# Substitutions in a nanobody against a Rothia oxidoreductase

The site posed a problem of mixed chemistry: a glycine-rich loop offered mostly backbone, while the surrounding helices and loops interspersed hydrophobic side chains with polar and charged ones. A binder had to cover the former without stranding the latter away from water. The target was a Rothia oxidoreductase of the zinc-binding dehydrogenase family, and the binder was a 118-residue nanobody. All structures and binding effects were computed, and are presumably reasonable estimates rather than measurements.

Target sequence: MLIHAGAGGVGHLAIQLALNAGATVYATASEKNRDFIQSLGAEFIDYTTQDFRQVLGSTLDVVLNSTGAQTFIDSLDVLVPGGRIVTLTSPDPLETARERGFTAEWLTVHPDRYQLGEIARLMSLGIVKVHVDQTFPLEQAAKAHELVGSRHVRGKVVLVP

Starting nanobody: EVQLLESGGGEVQPGGSLRLSCAASGFTFSDYFMHWYRQAPGKQREWVSTIIDSGSTFYAESVKGRFTISRDNAKNTLYLQMSSLRAEDTAVYYCARPGEFSEDDDVWGQGTLVTVKP

Predicted structure:
């Protein structure tokens, strides 16, 4: 799978979730973050010098986009037919992806609990447990959910109207 | 206003040790994972080490076993303990708070110079 902005607050957590689920992970970042991305266990793509579409071709099942709408649209080119894309930033390009036959979801990250679990679920990684729950005792699980929510995005849970 | 201020740099002999500090203000320090980067003369800035809010640590291969990252959330301070220093460790060292999504939103300190004499 492809994770854009892999060195960011959300991106680095998403990489860890995906790898723990047994996915092969590619992540985009600038060159200064090569060793960080590789230290997480992901394959590095320098978005400032490489075109990730040329590197990957139509080979991936899932993209997580935390960047702008153009990167979202370009990412459709790396999906296999019937692939999945999740965006954290805007619902605007969702219809374009769906018209091309992809599953497209928008997640508004809330400062509340279980955001890592929602990201994993939308990416269809099959992670029933979030590593946060296993890494943090019950008392710390609530703290970890709060910290993830407060650090990454302010917004509402849009998935449950 | 978010601010990061590095200190503790200086000149040191090969094999020596230094401890760098980064004082953070203007945000909830304990909520964020923190980085150290360095930039040697004529080179691009490169990642050195990361500590996440749970306390797990990550290191560039070139510094593993020699550098230790730590944090004191009560003092809003990030540390880098450097030992077994080598000439190739000569650089300006920066602490950074990552942006939530884009690297364009990263917050950087001014940097502190470490010089390892030949």
């Amino acid at each position: 799978m492809l994770i854009h902005a892999g060195a960011g607050g959300v991106g680095h957590l998403a990489i860890q979730l995906a790898l723990n689920a047994g996915a092969t992970v590619y992540a985009t970042a600038s060159e200064k973050n090569r060793d960080f991305i590789q230290s997480l266990g992901a394959e590095f793509i320098d978005y400032t010098t490489q075109d990730f579409r040329q590197v990957l071709g139509s080979t991936l099942d899932v993209v997580l986009n935390s960047t702008g709408a153009q990167t979202f649209i370009d990412s459709l080119d790396v999906l296999v037919p019937g692939g999945r894309i999740v965006t954290l930033t805007s619902p605007d390009p969702l219809e374009t992806a769906r018209e091309r036959g992809f599953t497209a979801e928008w997640l508004t990250v809330h400062p509340d609990r279980y955001q890592l679990g929602e990201i994993a679920r939308l990416m269809s990684l099959g992670i029933v447990k979030v590593h946060v729950d296993q890494t943090f005792p019950l008392e710390q699980a609530a703290k970890a959910h709060e910290l993830v929510g407060s650090r990454h995005v302010r917004g509402k849970v849009v998935l449950v109207p | 206003e978010v601010q990061l201020l590095e200190s503790g740099g200086g000149e040191v002999q090969p094999g020596g040790s230094l401890r760098l500090s980064c004082a953070a203000s203007g945000f909830t320090f304990s909520d964020y994972f923190m980085h150290w980067y360095r930039q040697a003369p004529g080179k691009q800035r490169e990642w050195v080490s990361t500590i996440i809010d749970s306390g797990s640590t990550f290191y560039a291969e070139s510094v593993k076993g020699r550098f230790t990252i730590s944090r004191d959330n009560a003092k809003n301070t990030l540390y880098l303990q450097m030992s077994s220093l080598r000439a190739e460790d000569t650089a300006v060292y920066y602490c950074a708070r990552p942006g939530e999504f884009s690297e364009d939103d990263d917050v950087w300190g001014q940097g502190t110079l470490v010089t390892v004499k030949p």

Numbering runs sequentially along each chain, not by an antibody scheme, and residues belong to the nanobody unless assigned to the target. Each mutant was built on and compared with the reference, the best design up to that point.

## Asp31Glu + Phe33Tyr + Phe101Trp

Asp31Glu + Phe33Tyr + Phe101Trp greatly loosened the predicted hold on the target. In the starting design, Asp31 lay against target Arg151, Phe33 in CDR1 covered target Gly8, Gly9, His12 and Phe36, and Phe101 in CDR3 met target Val10, Ser66 and Leu88. The mutant could not be placed reliably. All three side chains grew, so crowding was plausible, although none could be blamed individually.

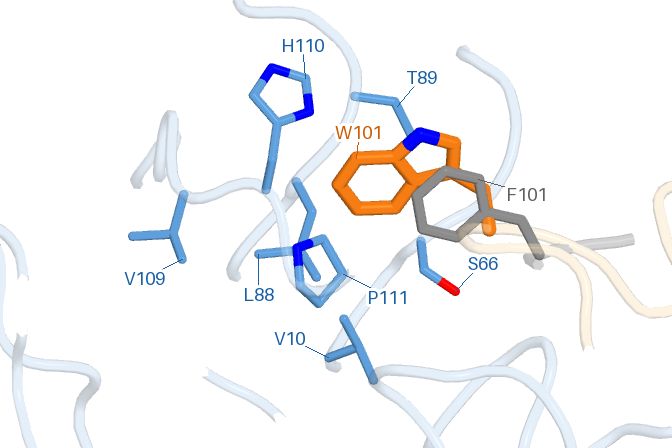
Phe101Trp near target Val10, Ser66 and Leu88, with the old side chain gray, the new one orange and target residues blue. In every panel, a dashed line is a polar contact in that particular model; some don't hold up in repeat predictions, and the text doesn't count them.

## Glu100Ile

The affinity of the Glu100Ile mutant was estimated to be lower than that of the reference. Glu100 in CDR3 had formed backbone-to-backbone hydrogen bonds with target Gly9 and Val10. Isoleucine could in principle do the same, and the mutant's binding geometry was uncertain, so the contacts did not explain the loss.

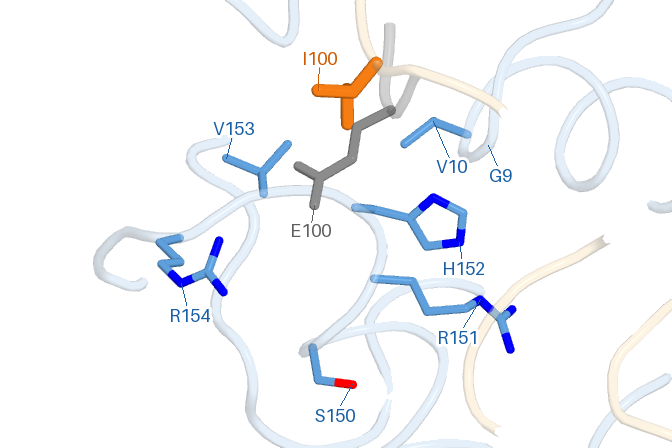
Glu100Ile overlaid on the reference pose, near target Gly9, Val10 and Arg151.

## Thr50Met + Glu103Leu

Thr50Met + Glu103Leu was predicted to underperform the reference by a wide margin. Thr50 in CDR2 had rested on target Phe36, while Glu103 in CDR3 had hydrogen-bonded to target Ser30 and Asn33 and formed a salt bridge with target Lys32. No dependable complex emerged. Leucine cannot supply those polar interactions, though the longer methionine may also have contributed.

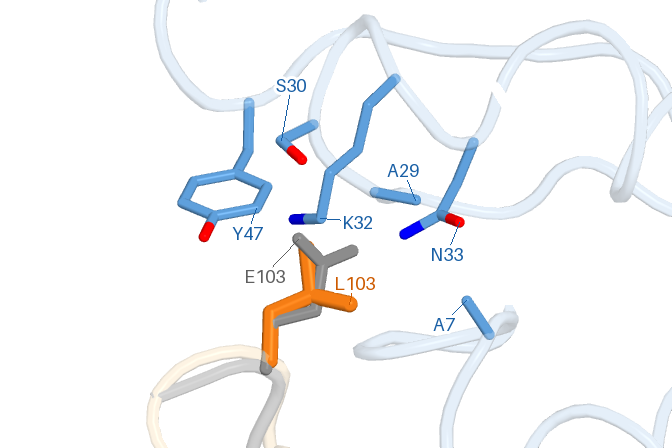
Glu103Leu overlaid on the reference pose, near target Ser30, Lys32 and Asn33.

## Asp53Tyr + Phe101His

Asp53Tyr + Phe101His gave a much worse predicted binder. Asp53 in CDR2 had only grazed target Arg151, and the mutant's position was unresolved. A polar histidine may have suited target Val10 and Leu88 less well than phenylalanine, but its effect was not isolated.

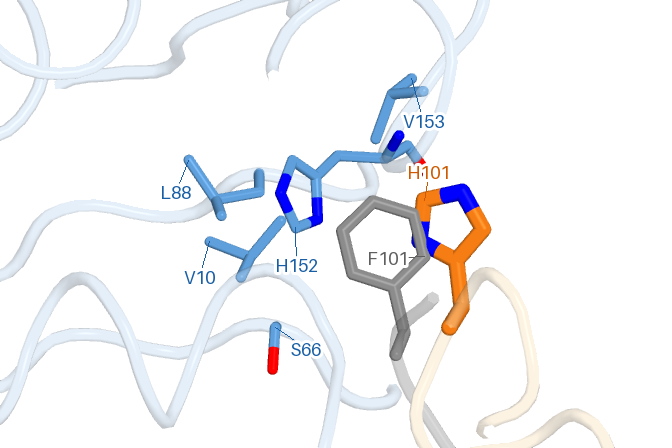
Phe101His overlaid on the reference pose, near target Val10, Ser66 and Leu88.

## Phe33Met + Thr57Ile

In computed binding, the Phe33Met + Thr57Ile mutant was improved, and it became the reference. Of the ring's former partners, Met33 retained only target His12, and the nanobody shifted on the target. Position 57 in CDR2 made no persistent contact before or after. Removing a rigid ring beside the glycine-rich loop may have let the nanobody settle better, although the substitutions were not separated.

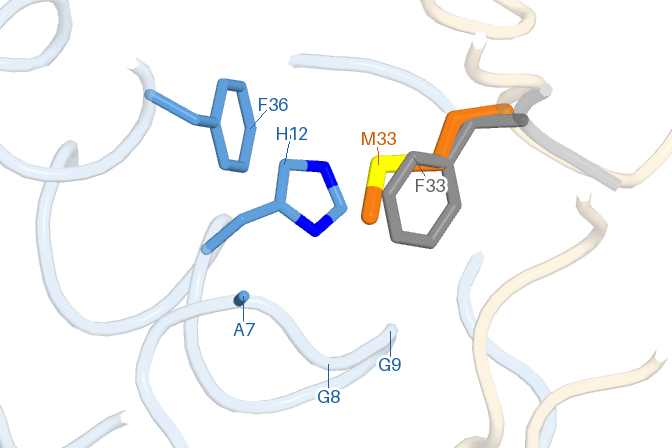
Phe33Met near target Gly8, Gly9, His12 and Phe36.

## Met33Pro + Glu100Tyr + Asp106Tyr

According to the prediction, Met33Pro + Glu100Tyr + Asp106Tyr made the nanobody far worse at holding the target. Met33 had contacted target His12, Glu100 had bonded to the backbone of target Val10, and Asp106 in CDR3 had brushed target Lys32. Without a reliable placement, backbone strain from proline and crowding by the tyrosines both remained possible causes.

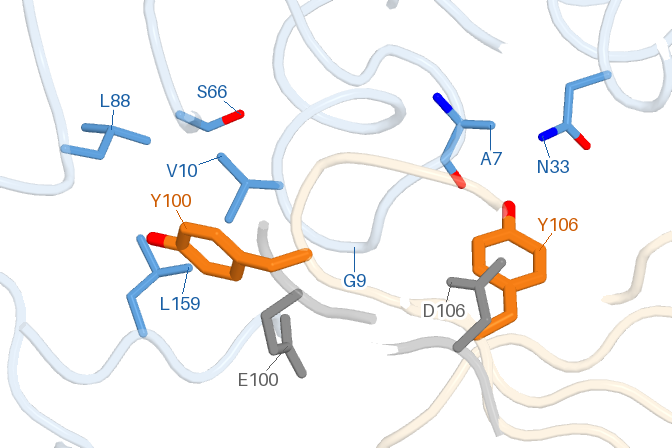
Glu100Tyr + Asp106Tyr overlaid on the reference pose, near target Gly9, Val10 and Asn33.

## Glu103Ser

Glu103Ser left the modelled hold on the target much looser. Glutamate had linked target Ser30, Lys32 and Asn33, and with serine no convincing arrangement was found. This single substitution suggested that a short, neutral hydroxyl could not replace the reach and charge of the carboxylate.

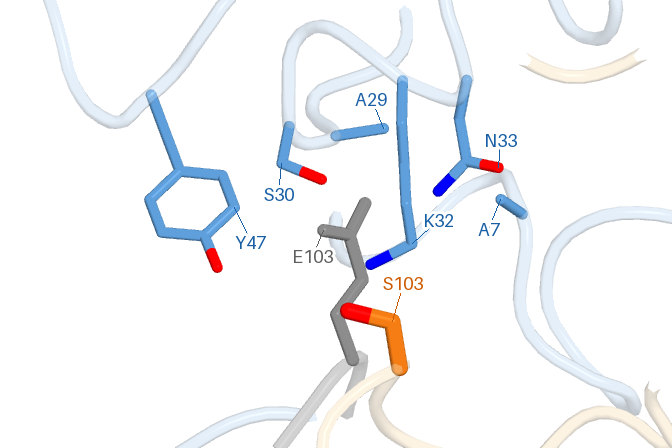
Glu103Ser near target Ser30, Lys32 and Asn33.

## Phe101Tyr

The estimated affinity of the Phe101Tyr mutant was close to that of the reference, which was retained. Tyrosine preserved the packing against target Val10, Ser66 and Leu88. A backbone hydrogen bond to target Ser66 disappeared, while Glu100 gained a hydrogen bond to target His152. The patch apparently tolerated the added hydroxyl without rewarding it.

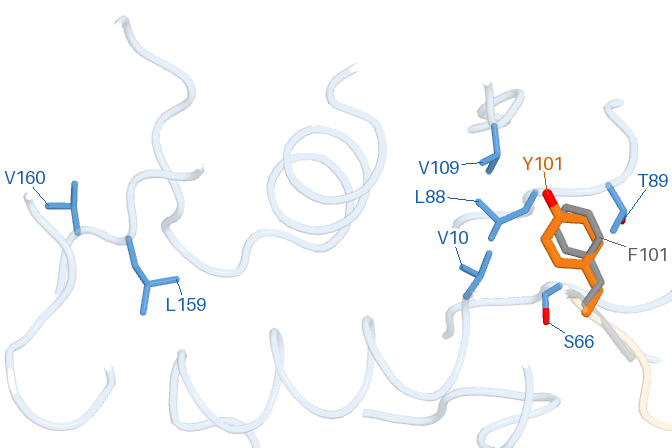
Phe101Tyr near target Val10, Ser66 and Leu88.

## Ile52Glu + Ile57Thr

Ile52Glu + Ile57Thr outperformed the reference in the prediction and was carried forward. Ile52 in CDR2 had simply leaned on target His12, whereas Glu52 hydrogen-bonded to both His12 and Gln16 of that target helix. The restored Thr57 had no lasting contact, making the new polar pairing the likelier explanation. Elsewhere, Glu100 engaged target Tyr114, and framework Glu46 approached the like-charged target Asp35.

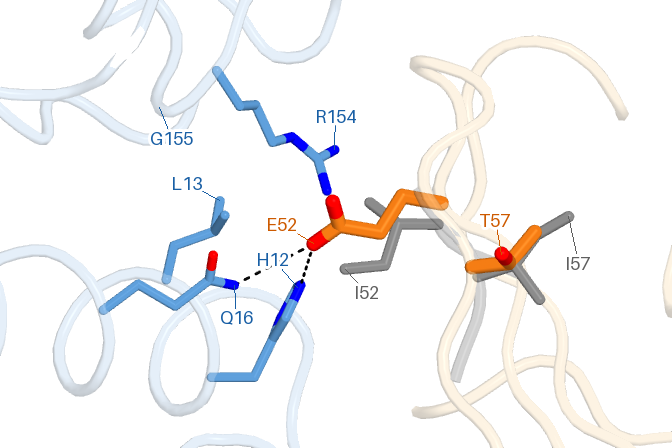
Ile52Glu + Ile57Thr, shown with target His12, Leu13 and Gln16.

## Tyr32Asn + Gly99Arg + Glu103Asp

Tyr32Asn + Gly99Arg + Glu103Asp yielded a far poorer binder in the model. Position 32 in CDR1 lost its packing against target Arg151, while Arg99 in CDR3 kept the backbone bond to target Gly9. The shorter Asp103 still hydrogen-bonded to target Ser30 and Asn33 but lacked the salt bridge to target Lys32. The nanobody also moved, and framework Tyr37 no longer packed against target Asn33. Any of these changes could have contributed.

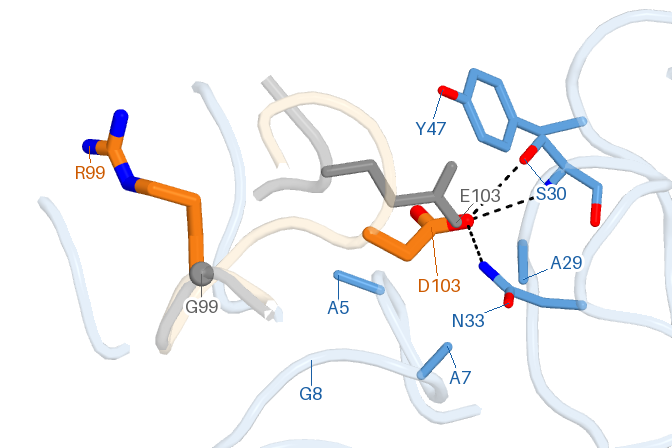
Gly99Arg + Glu103Asp, shown with target Ala7, Ala29, Ser30 and Asn33.

## Asp31Glu + Asp53Gln + Glu100Ile

Predicted binding improved with Asp31Glu + Asp53Gln + Glu100Ile, and this mutant became the reference. Ile100 kept the backbone bonds to target Gly9 and Val10 and packed against target Pro111 and Tyr114, giving up a hydrogen bond to that tyrosine and a salt bridge to target Arg151. Glu31 and Gln53 also left that arginine and lightly touched target Asp112 and Tyr114, respectively. Glu100Ile alone had been unfavorable in the starting design, so either its surroundings now suited a hydrophobic residue or the accompanying substitutions supplied the gain.

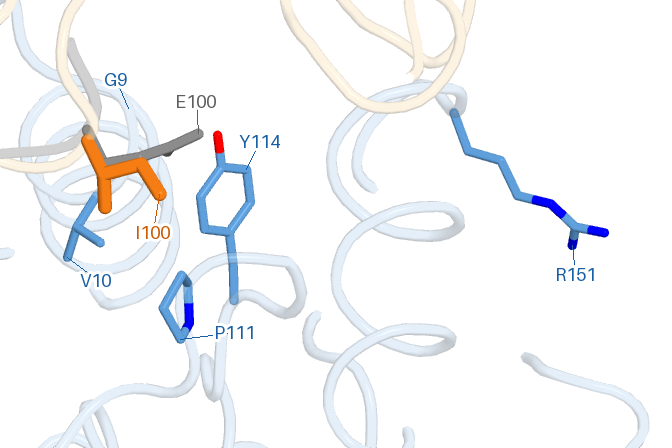
Glu100Ile near target Gly9, Val10, Pro111 and Tyr114.

## Ser56Gly + Gly99Tyr

By the prediction, Ser56Gly + Gly99Tyr made the nanobody worse at holding the target. Position 56 in CDR2 still had no stable partner, Tyr99 kept the backbone bond to target Gly9, and Phe101 additionally reached target Thr89. These contacts did not account for the decline; altered loop flexibility was one possibility.

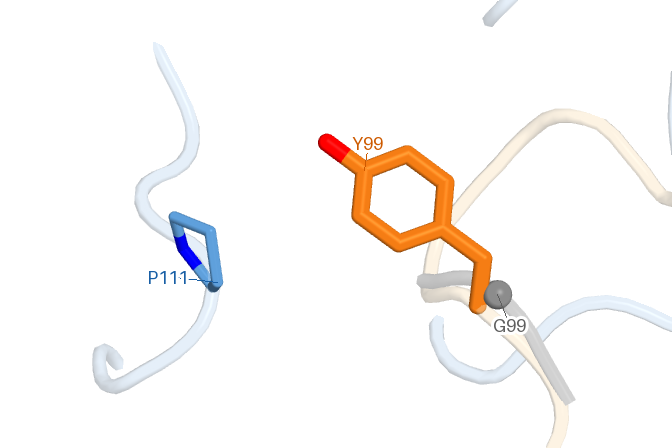
Gly99Tyr, shown with target Pro111.

## Ile100Met

With Ile100Met, the expected hold was neither tighter nor looser, and isoleucine was kept. Methionine preserved the backbone bonds and the contact with target Pro111, while packing against target Val10 in place of target Tyr114. Either hydrophobic side chain appeared adequate in this background.

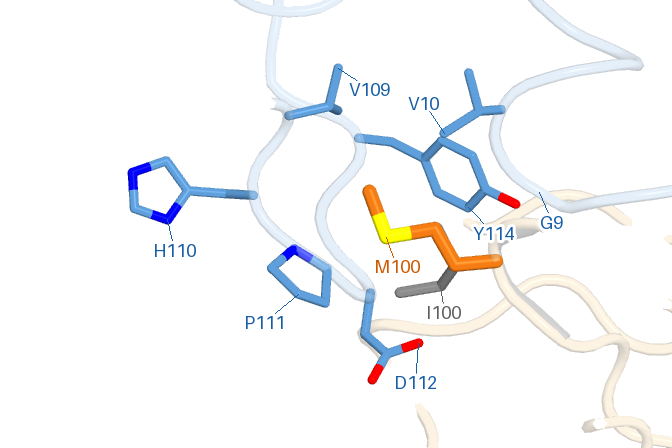
Ile100Met near target Val10, Pro111 and Tyr114.

## Ile100Leu + Phe101Pro + Glu103Asp

The affinity of the Ile100Leu + Phe101Pro + Glu103Asp mutant was estimated to be far below that of the reference. It lacked the ring that had covered target Val10, Ser66, Leu88 and Val109, and the acid facing target Lys32 was shortened. Proline may also have distorted the neighboring backbone bonds, but the complex was too uncertain to distinguish these causes.

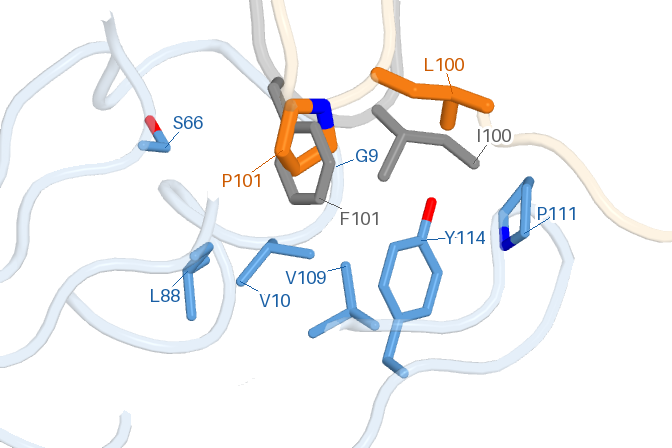
Ile100Leu + Phe101Pro near target Val10, Leu88, Val109 and Pro111.

## Met33Thr

Met33Thr was computed to outperform the reference and replaced it. Threonine maintained the packing against target His12 and added a hydrogen bond to it. Glu52 now also packed against that histidine, and Pro98 in CDR3 against target Gly9. A small polar side chain probably allowed a closer fit while pairing with the imidazole ring.

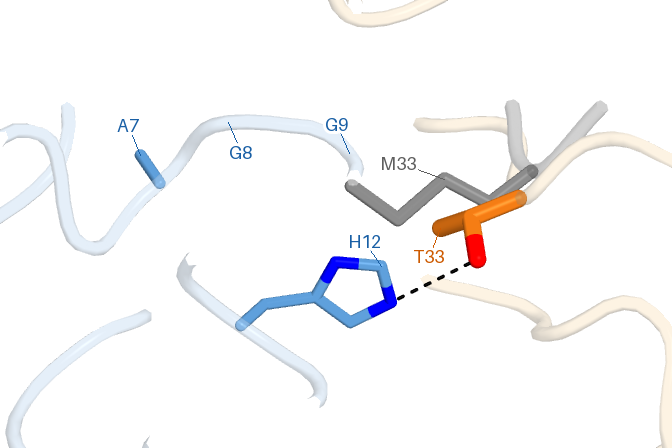
Met33Thr near target Gly8, Gly9 and His12.

## Glu52Phe

Glu52Phe produced a much weaker predicted binder. Phenylalanine still contacted target His12 and Gln16 but could not reproduce their hydrogen bonds to glutamate. Together with the earlier isoleucine, this suggested that covering these polar residues was a poor substitute for bonding to them.

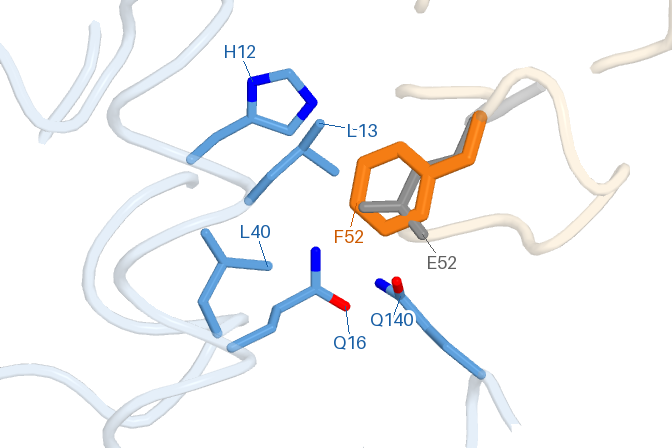
Glu52Phe near target His12, Leu13 and Gln16.

## The resulting design and the preferences of the site

The best design overall carried Asp31Glu + Phe33Thr + Ile52Glu + Asp53Gln + Glu100Ile. It ranked far above the start in predicted binding, and its interface was modelled with confidence.

Final nanobody: EVQLLESGGGEVQPGGSLRLSCAASGFTFSEYTMHWYRQAPGKQREWVSTIEQSGSTFYAESVKGRFTISRDNAKNTLYLQMSSLRAEDTAVYYCARPGIFSEDDDVWGQGTLVTVKP

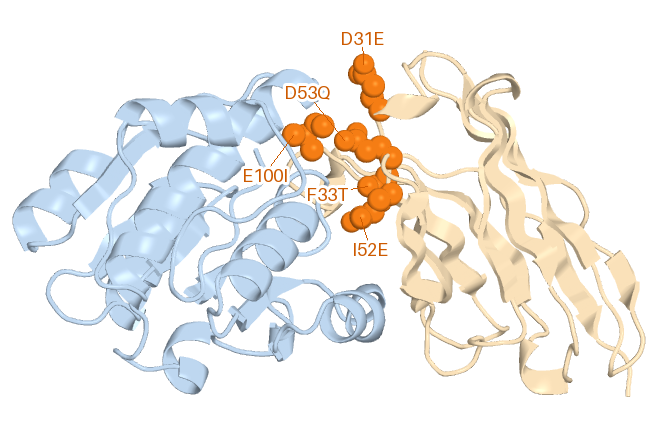
The final complex, with the target pale blue, the nanobody pale orange and side chains that differ from the start as orange spheres.

The predictions favored hydrogen-bonding partners along the target helix: a small threonine at position 33 for target His12, and glutamate at 52 for target His12 and Gln16. In CDR3, they favored backbone pairing of Gly99 and residue 100 with target Gly9 and Val10, with isoleucine or methionine acceptable at 100 in the later background. Position 101 suited phenylalanine or tyrosine against target Val10 and Leu88, and position 103 suited glutamate, which reached target Ser30, Lys32 and Asn33. His35, Tyr37, Trp47, Thr50, Phe58 and Trp108 covered the target helix from Lys32 to Leu40, although none was varied alone.

The predictions argued most directly against a hydrophobic residue at 52 and a short, neutral one at 103. Aromatic residues at 33, bulky ones at 99, tryptophan, histidine or proline at 101, and leucine or aspartate at 103 also appeared best avoided, though that evidence came only from combined substitutions.